The target is a PaaI family thioesterase from Pseudomonadota. The site spans the edge and face of a β-sheet, nearby loops and a helix near the N-terminus.

Target sequence: MTPALAQAFLSENFAPWVLALNPTVTEIGERGTTLSIPITPELNRTGGIVSGQAITALADTAMVLACGGHLGAMTPVGTVTLDTQFLRPASGDGLRAVAEVTRAGRSMIFARCTVIAEPRGTPVAMATATFAR

Starting antibody Fv: VH: DVQLQESGPSLVKPSQTLSLTCSVTGDSLEYFDPSWIRKFPGNRLEYMGYVSYTGSTNYNPSLKSRISITRDTSKNQYYLDLNSVTTEDTATYYCANKQSDYWGQGTLVTVSA VL: DIVLTQSPATLSVTPGNSVSLSCRASQSVSKYLHWYQQKSHESPRLLIKFASILASGIPSRFSGSGSGTDFTLSINSVETEDFGMYFCQQQGDSPYTFGGGTKLEIK

In silico complex, binder last:
Amino acid sequence: MTPALAQAFLSENFAPWVLALNPTVTEIGERGTTLSIPITPELNRTGGIVSGQAITALADTAMVLACGGHLGAMTPVGTVTLDTQFLRPASGDGLRAVAEVTRAGRSMIFARCTVIAEPRGTPVAMATATFAR
Amino acid sequence: DVQLQESGPSLVKPSQTLSLTCSVTGDSLEYFDPSWIRKFPGNRLEYMGYVSYTGSTNYNPSLKSRISITRDTSKNQYYLDLNSVTTEDTATYYCANKQSDYWGQGTLVTVSA
Amino acid sequence: DIVLTQSPATLSVTPGNSVSLSCRASQSVSKYLHWYQQKSHESPRLLIKFASILASGIPSRFSGSGSGTDFTLSINSVETEDFGMYFCQQQGDSPYTFGGGTKLEIK
């Protein structure tokens, strides 16, 4: 599994509004997956900080890709739960979502993600999710 | 903001080990992926390698077993060790992140007897 | 290793005119191509990441296009501060490699 293959899967299988975040897979593998987006004015809410909706969409997408990275093959999964904790206001040049599978069972996959604001390197959100296989 | 600063010797003798330090400032270095890049005389750039935040290394095969990139998160420092240097290793050395978004100021290292 | 061939090696332009710089990869690097500017005695400065994304703080007169093997950096209405070296870098496959550069100079 390579970033280029994961990028193609993302482009072919995700909704246009998610792709409007301009996401790029920078790392993918069994041990972890990283997805990056630029911060643009379209993502900001009042006060010039990135909206929670954008952060949540990024984290969900990163964890879906992490499922494929963990399994060695990109397969659509269904989100069953998604919990996001917003740790601090998000601002900067971009967001980097670092996702990993914590456990893969036969029917369910458990994942987590940390969202980091660049260039400061500040964790701005943490998420967990469960997926149906 | 992440800021990077190289330090180390400017002159190293052939066959010795070149050791450089990158000092990094920022809020969180847990997810930082350090890398080293060098620029030879004549404007040729070479990506030397990186260490991911997970500890996985990726080194340029041209450097084979001569290169080691390590980190000390307690000191917010990253290190380059290049063994058995020759005059062909004379270059300006930059520390950077893996994606090469952020670069240090660069330090010129001359390998000469 | 993926070889990046930049052309032309030197490009002379009168300020106010537009230019395009080429980077060709020996095999596909998908969108994983970045463009840098380096002026004398300075560190490289990221201009464009992932072929087409303008880096923060970079004037909108810079743009990038391409995918696979053929990539272009465009500068609309070159300003005097734009003269210097331009490098492409690929991160589609290890080892990551740089092009040989294009020198942009005043005509």

All structures and outcomes here are predictions from modeled complexes, not measurements. Binder residues carry H: (heavy chain) or L: (light chain), while target residues have no prefix. Numbering runs sequentially along each chain, following no antibody scheme. Each mutant is made from, and compared with, the best design so far, called the reference.

## Mutant 1

H:Tyr53 (CDR-H2) packs against Val98, and H:Lys98 (CDR-H3) forms a salt bridge with Glu27. Is lysine in place of H:Tyr53, with arginine in place of H:Lys98, an upgrade?

No, a large predicted downgrade, with no reliable docking. Lysine may suit valine's nonpolar surface poorly, but either mutation could be responsible.

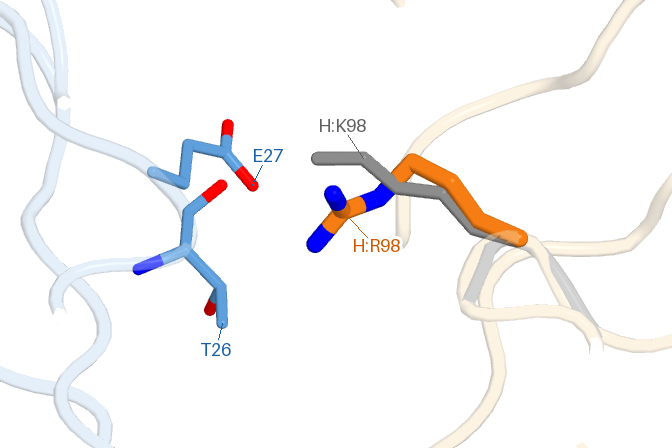
Arginine in place of H:Lys98, overlaid on the reference pose near Thr26 and Glu27, with the old side chain gray, the new orange and target residues blue. Throughout, dashed lines are the polar contacts of just the one model drawn; the text follows the consensus of the predictions, so the two can differ.

## Mutant 2

H:Tyr31 (CDR-H1) lies against Val98, Thr114 and Ile116, hydrogen-bonding to Thr114 and, through its backbone, Arg96. Does lysine in place of H:Tyr31 improve complementarity?

No, predicted binding worsens sharply, and the model finds no convincing pose. A positive charge probably fits badly on this largely nonpolar patch beside Arg96.

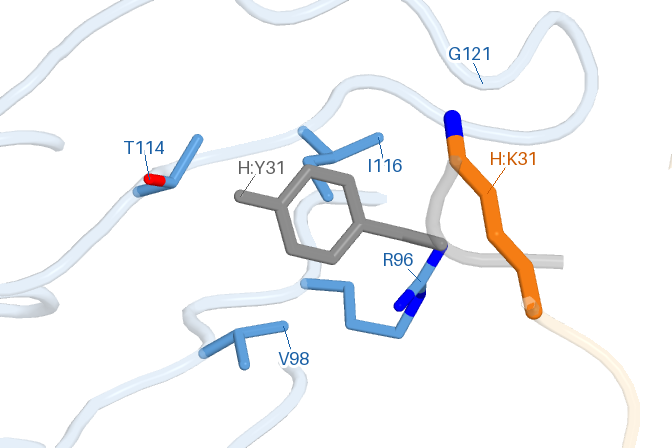
Lysine in place of H:Tyr31, with Arg96, Val98, Thr114 and Ile116.

## Mutant 3

H:Tyr102 (CDR-H3) rests on Pro119, and L:Ser30 (CDR-L1) grazes Ala4. With tryptophan in place of H:Tyr102 and aspartate in place of L:Ser30, would you expect stronger or weaker binding?

Weaker, by prediction. Tryptophan still rests on Pro119, aspartate skims Ala4 and Gln7, and L:Ser56 loses its packing against Asp93. The added bulk and charge apparently gain little.

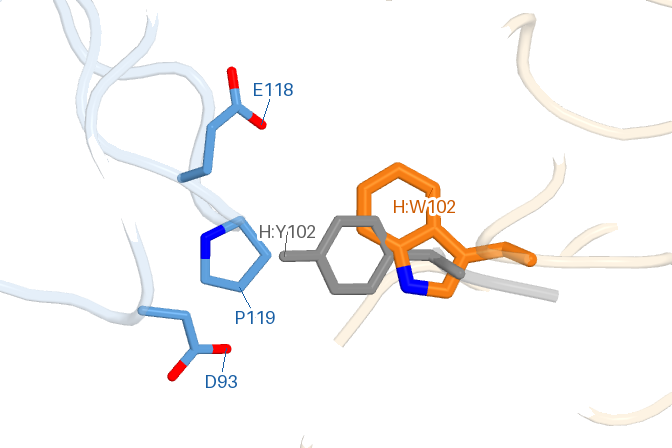
Tryptophan in place of H:Tyr102, with Asp93, Glu118 and Pro119.

## Mutant 4

L:Phe50 (CDR-L2) covers Thr24 and Thr26. Is leucine in place of L:Phe50 an upgrade?

No, a steep predicted downgrade, leaving the pose uncertain. A flat ring probably spans both threonines in a way that smaller, branched leucine cannot.

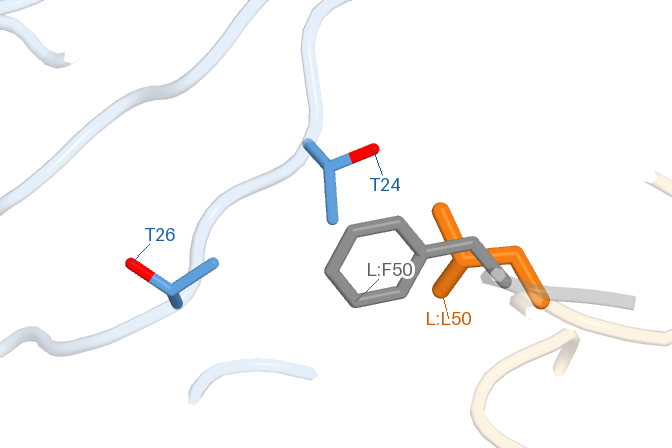
Leucine in place of L:Phe50, with Thr24 and Thr26.

## Mutant 5

H:Tyr53 contacts Val98, while L:Ile53 (CDR-L2) brushes Asn22 and Pro38. Do phenylalanine in place of H:Tyr53 and glutamine in place of L:Ile53 improve complementarity?

Yes, predicted binding improves, and this becomes the reference. Phenylalanine stays on Val98 and glutamine also brushes Thr24, though L:Lys31 leaves Gln7. Glutamine may suit this polar rim, but the contacts do not clearly explain the gain.

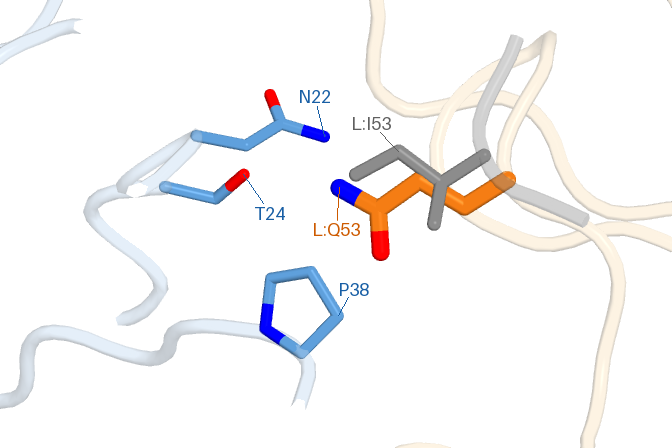
Glutamine in place of L:Ile53, with Asn22, Thr24 and Pro38.

## Mutant 6

H:Ser52 (CDR-H2) just reaches Glu27, and L:Gln53 lightly meets Asn22, Thr24 and Pro38. Would arginine in place of H:Ser52, plus tyrosine in place of L:Gln53, make a stronger or weaker binder?

Much weaker, the model predicts, with no trustworthy pose. Tyrosine might crowd the rim, although this pair cannot separate the two effects.

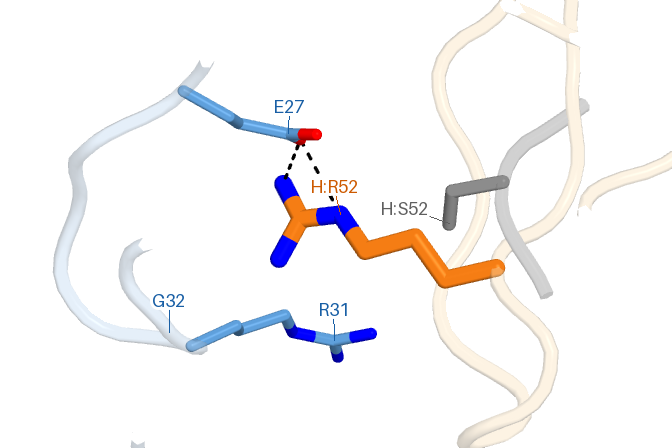
Arginine in place of H:Ser52, with Glu27, Arg31 and Gly32.

## Mutant 7

H:Asp27 (CDR-H1) packs against Arg120 and hydrogen-bonds to Thr122. H:Tyr31 now covers Thr114, Ile116 and Pro123. Is glutamine in place of H:Asp27, with serine in place of H:Tyr31, an upgrade?

No, a predicted downgrade. Glutamine meets Gly121 and hydrogen-bonds to Glu118 and the Pro119 backbone, while H:Tyr102 loses its bond to Glu118. Serine keeps only the backbone bond to Arg96, so lost nonpolar packing is the likely cost.

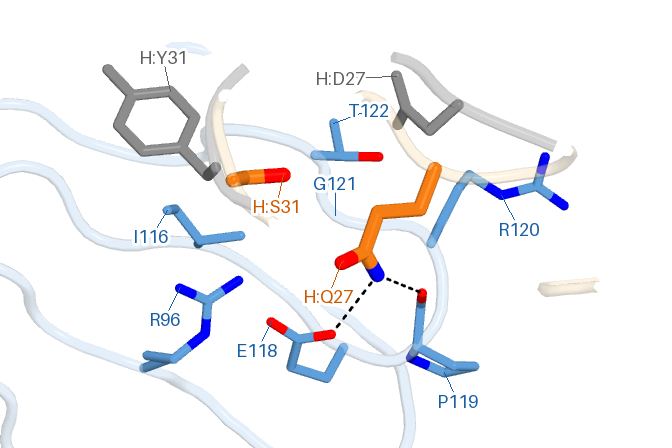
Serine in place of H:Tyr31 and glutamine in place of H:Asp27, with Arg96, Ile116 and the Glu118–Thr122 stretch.

## Mutant 8

H:Asp27 still contacts Arg120 and Thr122. Does histidine in place of H:Asp27 improve complementarity?

Yes, modeled binding improves, giving a new reference. Histidine hydrogen-bonds to Glu118 and lies against Arg120 and Gly121. H:Val2 gains Pro119, and L:Lys31 regains Gln7. A ring that donates a hydrogen bond probably suits Glu118 better than another acid does.

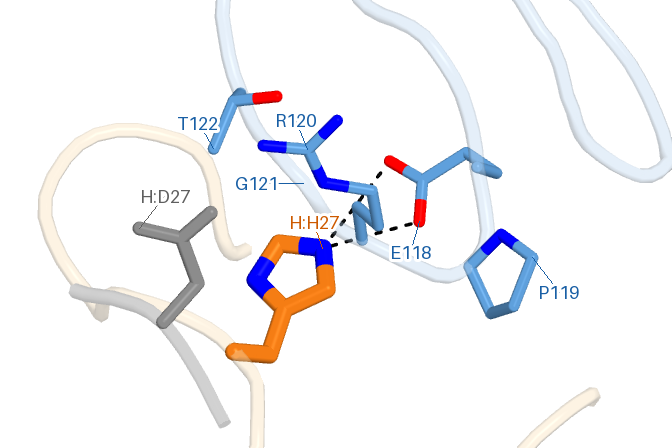
Histidine in place of H:Asp27, with the Glu118–Thr122 stretch.

## Mutant 9

H:Gly26 (CDR-H1) grazes Pro119 and Arg120, and L:Phe50 spans Thr24 and Thr26. With glutamine in place of H:Gly26 and asparagine in place of L:Phe50, would you expect stronger or weaker binding?

Far weaker, by prediction. Glutamine adds no contact, and asparagine scarcely reaches Thr24. As with leucine, losing the ring is the likely cause.

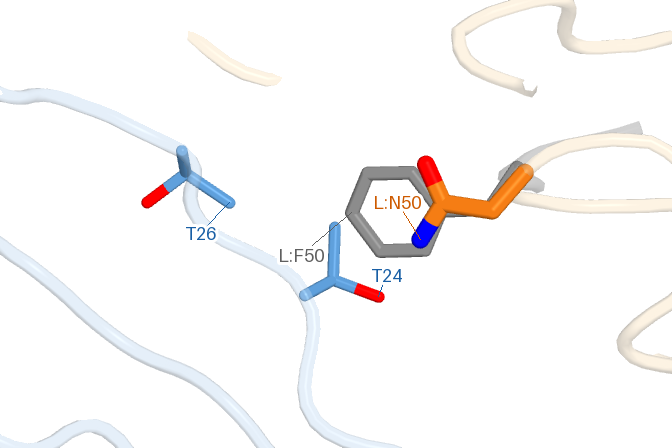
Asparagine in place of L:Phe50, with Thr24 and Thr26.

## Mutant 10

H:Gln99 (CDR-H3) sits against Thr26. Is glutamate in place of H:Gln99 an upgrade?

No, more of a predicted sidegrade, so the reference stands. Glutamate keeps the packing and adds a hydrogen bond to Thr26, perhaps offset by the cost of shielding a charge from water.

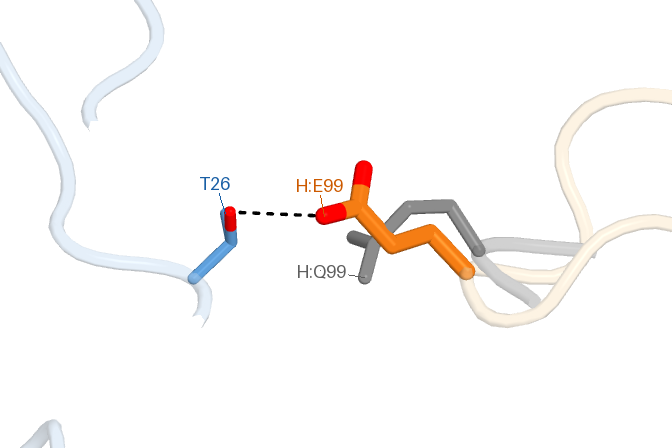
Glutamate in place of H:Gln99, with Thr26.

## Mutant 11

H:Asp33 (CDR-H1) forms a salt bridge with Arg96. L:Tyr32 (CDR-L1) packs against Pro3, Ala4, Thr24 and Val25, hydrogen-bonding to Gln7 and the Pro3 and Val25 backbones. Do glutamate in place of H:Asp33 and leucine in place of L:Tyr32 improve complementarity?

Yes, predicted binding improves, and both carry forward. Glutamate keeps the bridge despite nearing the like-charged Glu27. Leucine retains Pro3, Ala4 and Thr24 without hydrogen bonds. H:Tyr31 gains Val98 and H:Phe53 gains Gly32 and Glu100, while H:Tyr102 loses its Glu118 bond and L:Ser56 leaves Asp93. The pair may let the heavy chain settle more snugly.

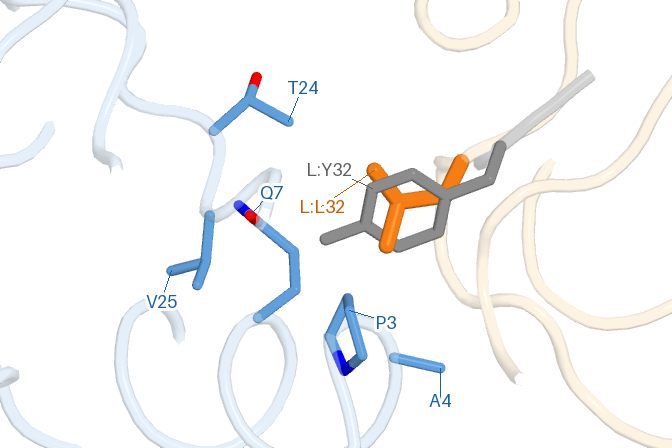
Leucine in place of L:Tyr32, with Pro3, Ala4, Gln7, Thr24 and Val25.

## Mutant 12

H:Ser28 (CDR-H1) touches Gly121 and bonds backbone to backbone with Arg120. L:Leu32 contacts Pro3, Ala4 and Thr24. Would arginine in place of H:Ser28, plus phenylalanine in place of L:Leu32, make a stronger or weaker binder?

Much weaker, the model predicts. Phenylalanine adds Val25, but arginine loses the backbone bond, and H:Tyr31 slips off Val98 and Thr114. Since L:32 previously accommodated a ring, arginine beside Arg120 is the likelier culprit.

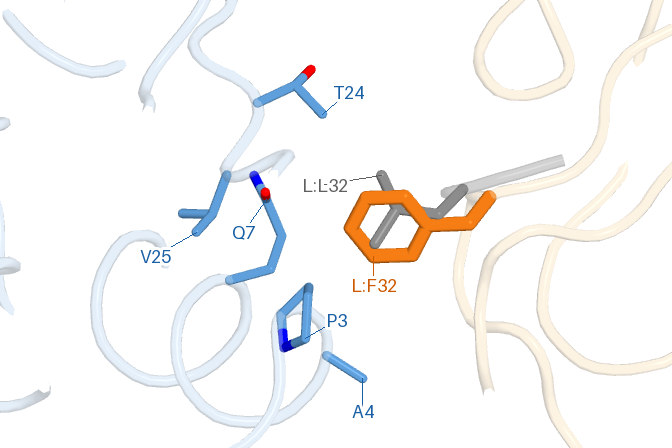
Phenylalanine in place of L:Leu32, with Pro3, Ala4, Gln7, Thr24 and Val25.

## Mutant 13

L:Lys31 (CDR-L1) packs against Gln7 and Thr24 and hydrogen-bonds to Asn22, Thr24 and the Pro23 backbone. L:Gly92 (CDR-L3) shares a backbone bond with Ala4. Is aspartate in place of L:Lys31, with serine in place of L:Gly92, an upgrade?

No, a major predicted downgrade. Aspartate hardly meets Thr24, and serine only skims Pro3 and Ala4. Aspartate lacks lysine's reach and donor group, while serine may disturb the close backbone approach.

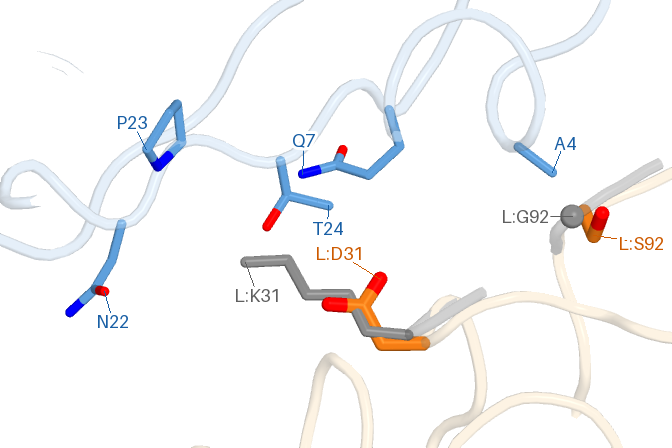
Aspartate in place of L:Lys31 and serine in place of L:Gly92, with Ala4, Gln7, Asn22, Pro23 and Thr24.

## Mutant 14

H:Ser52 grazes Glu27, and L:Tyr96 (CDR-L3) grazes Thr26. Does arginine in place of both H:Ser52 and L:Tyr96 improve complementarity?

No, predicted binding is about unchanged, and neither is kept. H:Arg52 forms a salt bridge with Glu27 and packs against Arg31, while L:Arg96 finds no lasting partner. Losses elsewhere, including H:Tyr31 leaving Val98, may cancel the gain. This tolerance casts suspicion on L:Tyr53 in mutant 6, though the reference differs.

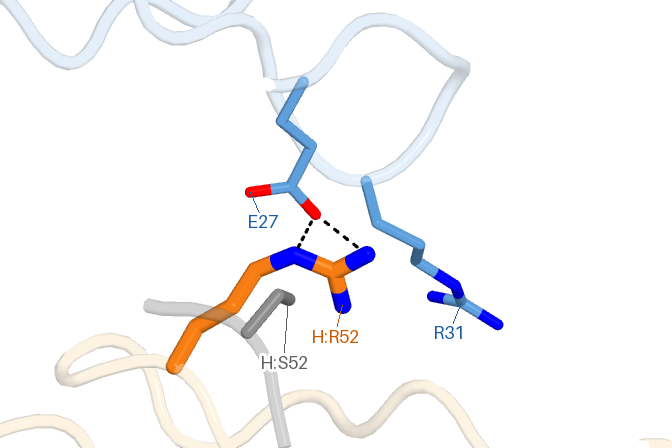
Arginine in place of H:Ser52, with Glu27 and Arg31.

## Mutant 15

H:Tyr31 covers Val98, Thr114, Ile116 and Pro123, while H:Ser52 skims Glu27. With leucine in place of H:Tyr31 and tyrosine in place of H:Ser52, would you expect stronger or weaker binding?

Neither; predicted binding is comparable, and the reference stays. Leucine keeps Ile116, Pro123 and the backbone bond to Arg96. Tyrosine packs against Glu27, Arg31 and Gly32 and hydrogen-bonds to Thr33 and Thr34, possibly compensating for leucine's smaller footprint.

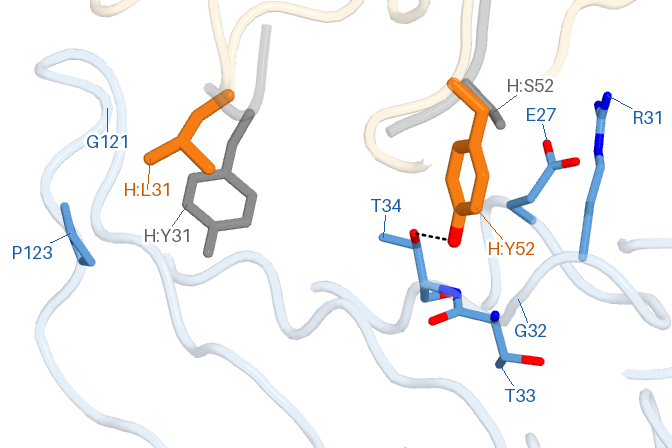
Leucine in place of H:Tyr31 and tyrosine in place of H:Ser52, with Glu27, Arg31–Thr34 and Pro123.

## The resulting design

The best design is mutant 11, carrying H:His27, H:Glu33, H:Phe53, L:Leu32 and L:Gln53. It has a confidently modeled interface and is predicted to bind far better than the start.

Final sequence: VH: DVQLQESGPSLVKPSQTLSLTCSVTGHSLEYFEPSWIRKFPGNRLEYMGYVSFTGSTNYNPSLKSRISITRDTSKNQYYLDLNSVTTEDTATYYCANKQSDYWGQGTLVTVSA VL: DIVLTQSPATLSVTPGNSVSLSCRASQSVSKLLHWYQQKSHESPRLLIKFASQLASGIPSRFSGSGSGTDFTLSINSVETEDFGMYFCQQQGDSPYTFGGGTKLEIK

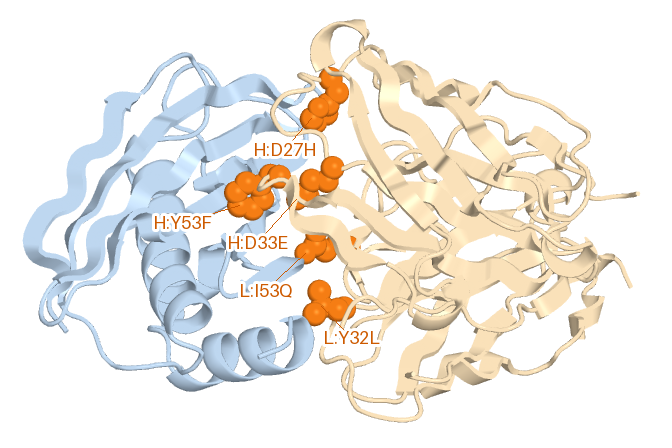
The final complex, with the target pale blue, the binder pale orange and side chains that differ from the start as orange spheres.

## What the target wants

The predictions favor an aromatic ring at L:50 over Thr24 and Thr26, a large hydrophobic side chain at H:31 over Ile116 and its neighbors, and histidine at H:27 beside Glu118. Evidence from paired mutations also supports phenylalanine at H:53, nonpolar packing at L:32 and a long donor such as lysine at L:31. The best model pairs H:Lys98 with Glu27 and H:Glu33 with Arg96, and keeps H:Ser28 and L:Gly92 small where backbones meet.

The predictions argue against lysine at H:31 and smaller, nonaromatic residues at L:50, and less certainly against arginine at H:28, aspartate at L:31 and tyrosine at L:53. Extra polar contacts from H:52 or H:99 bring no net predicted gain in these mutants.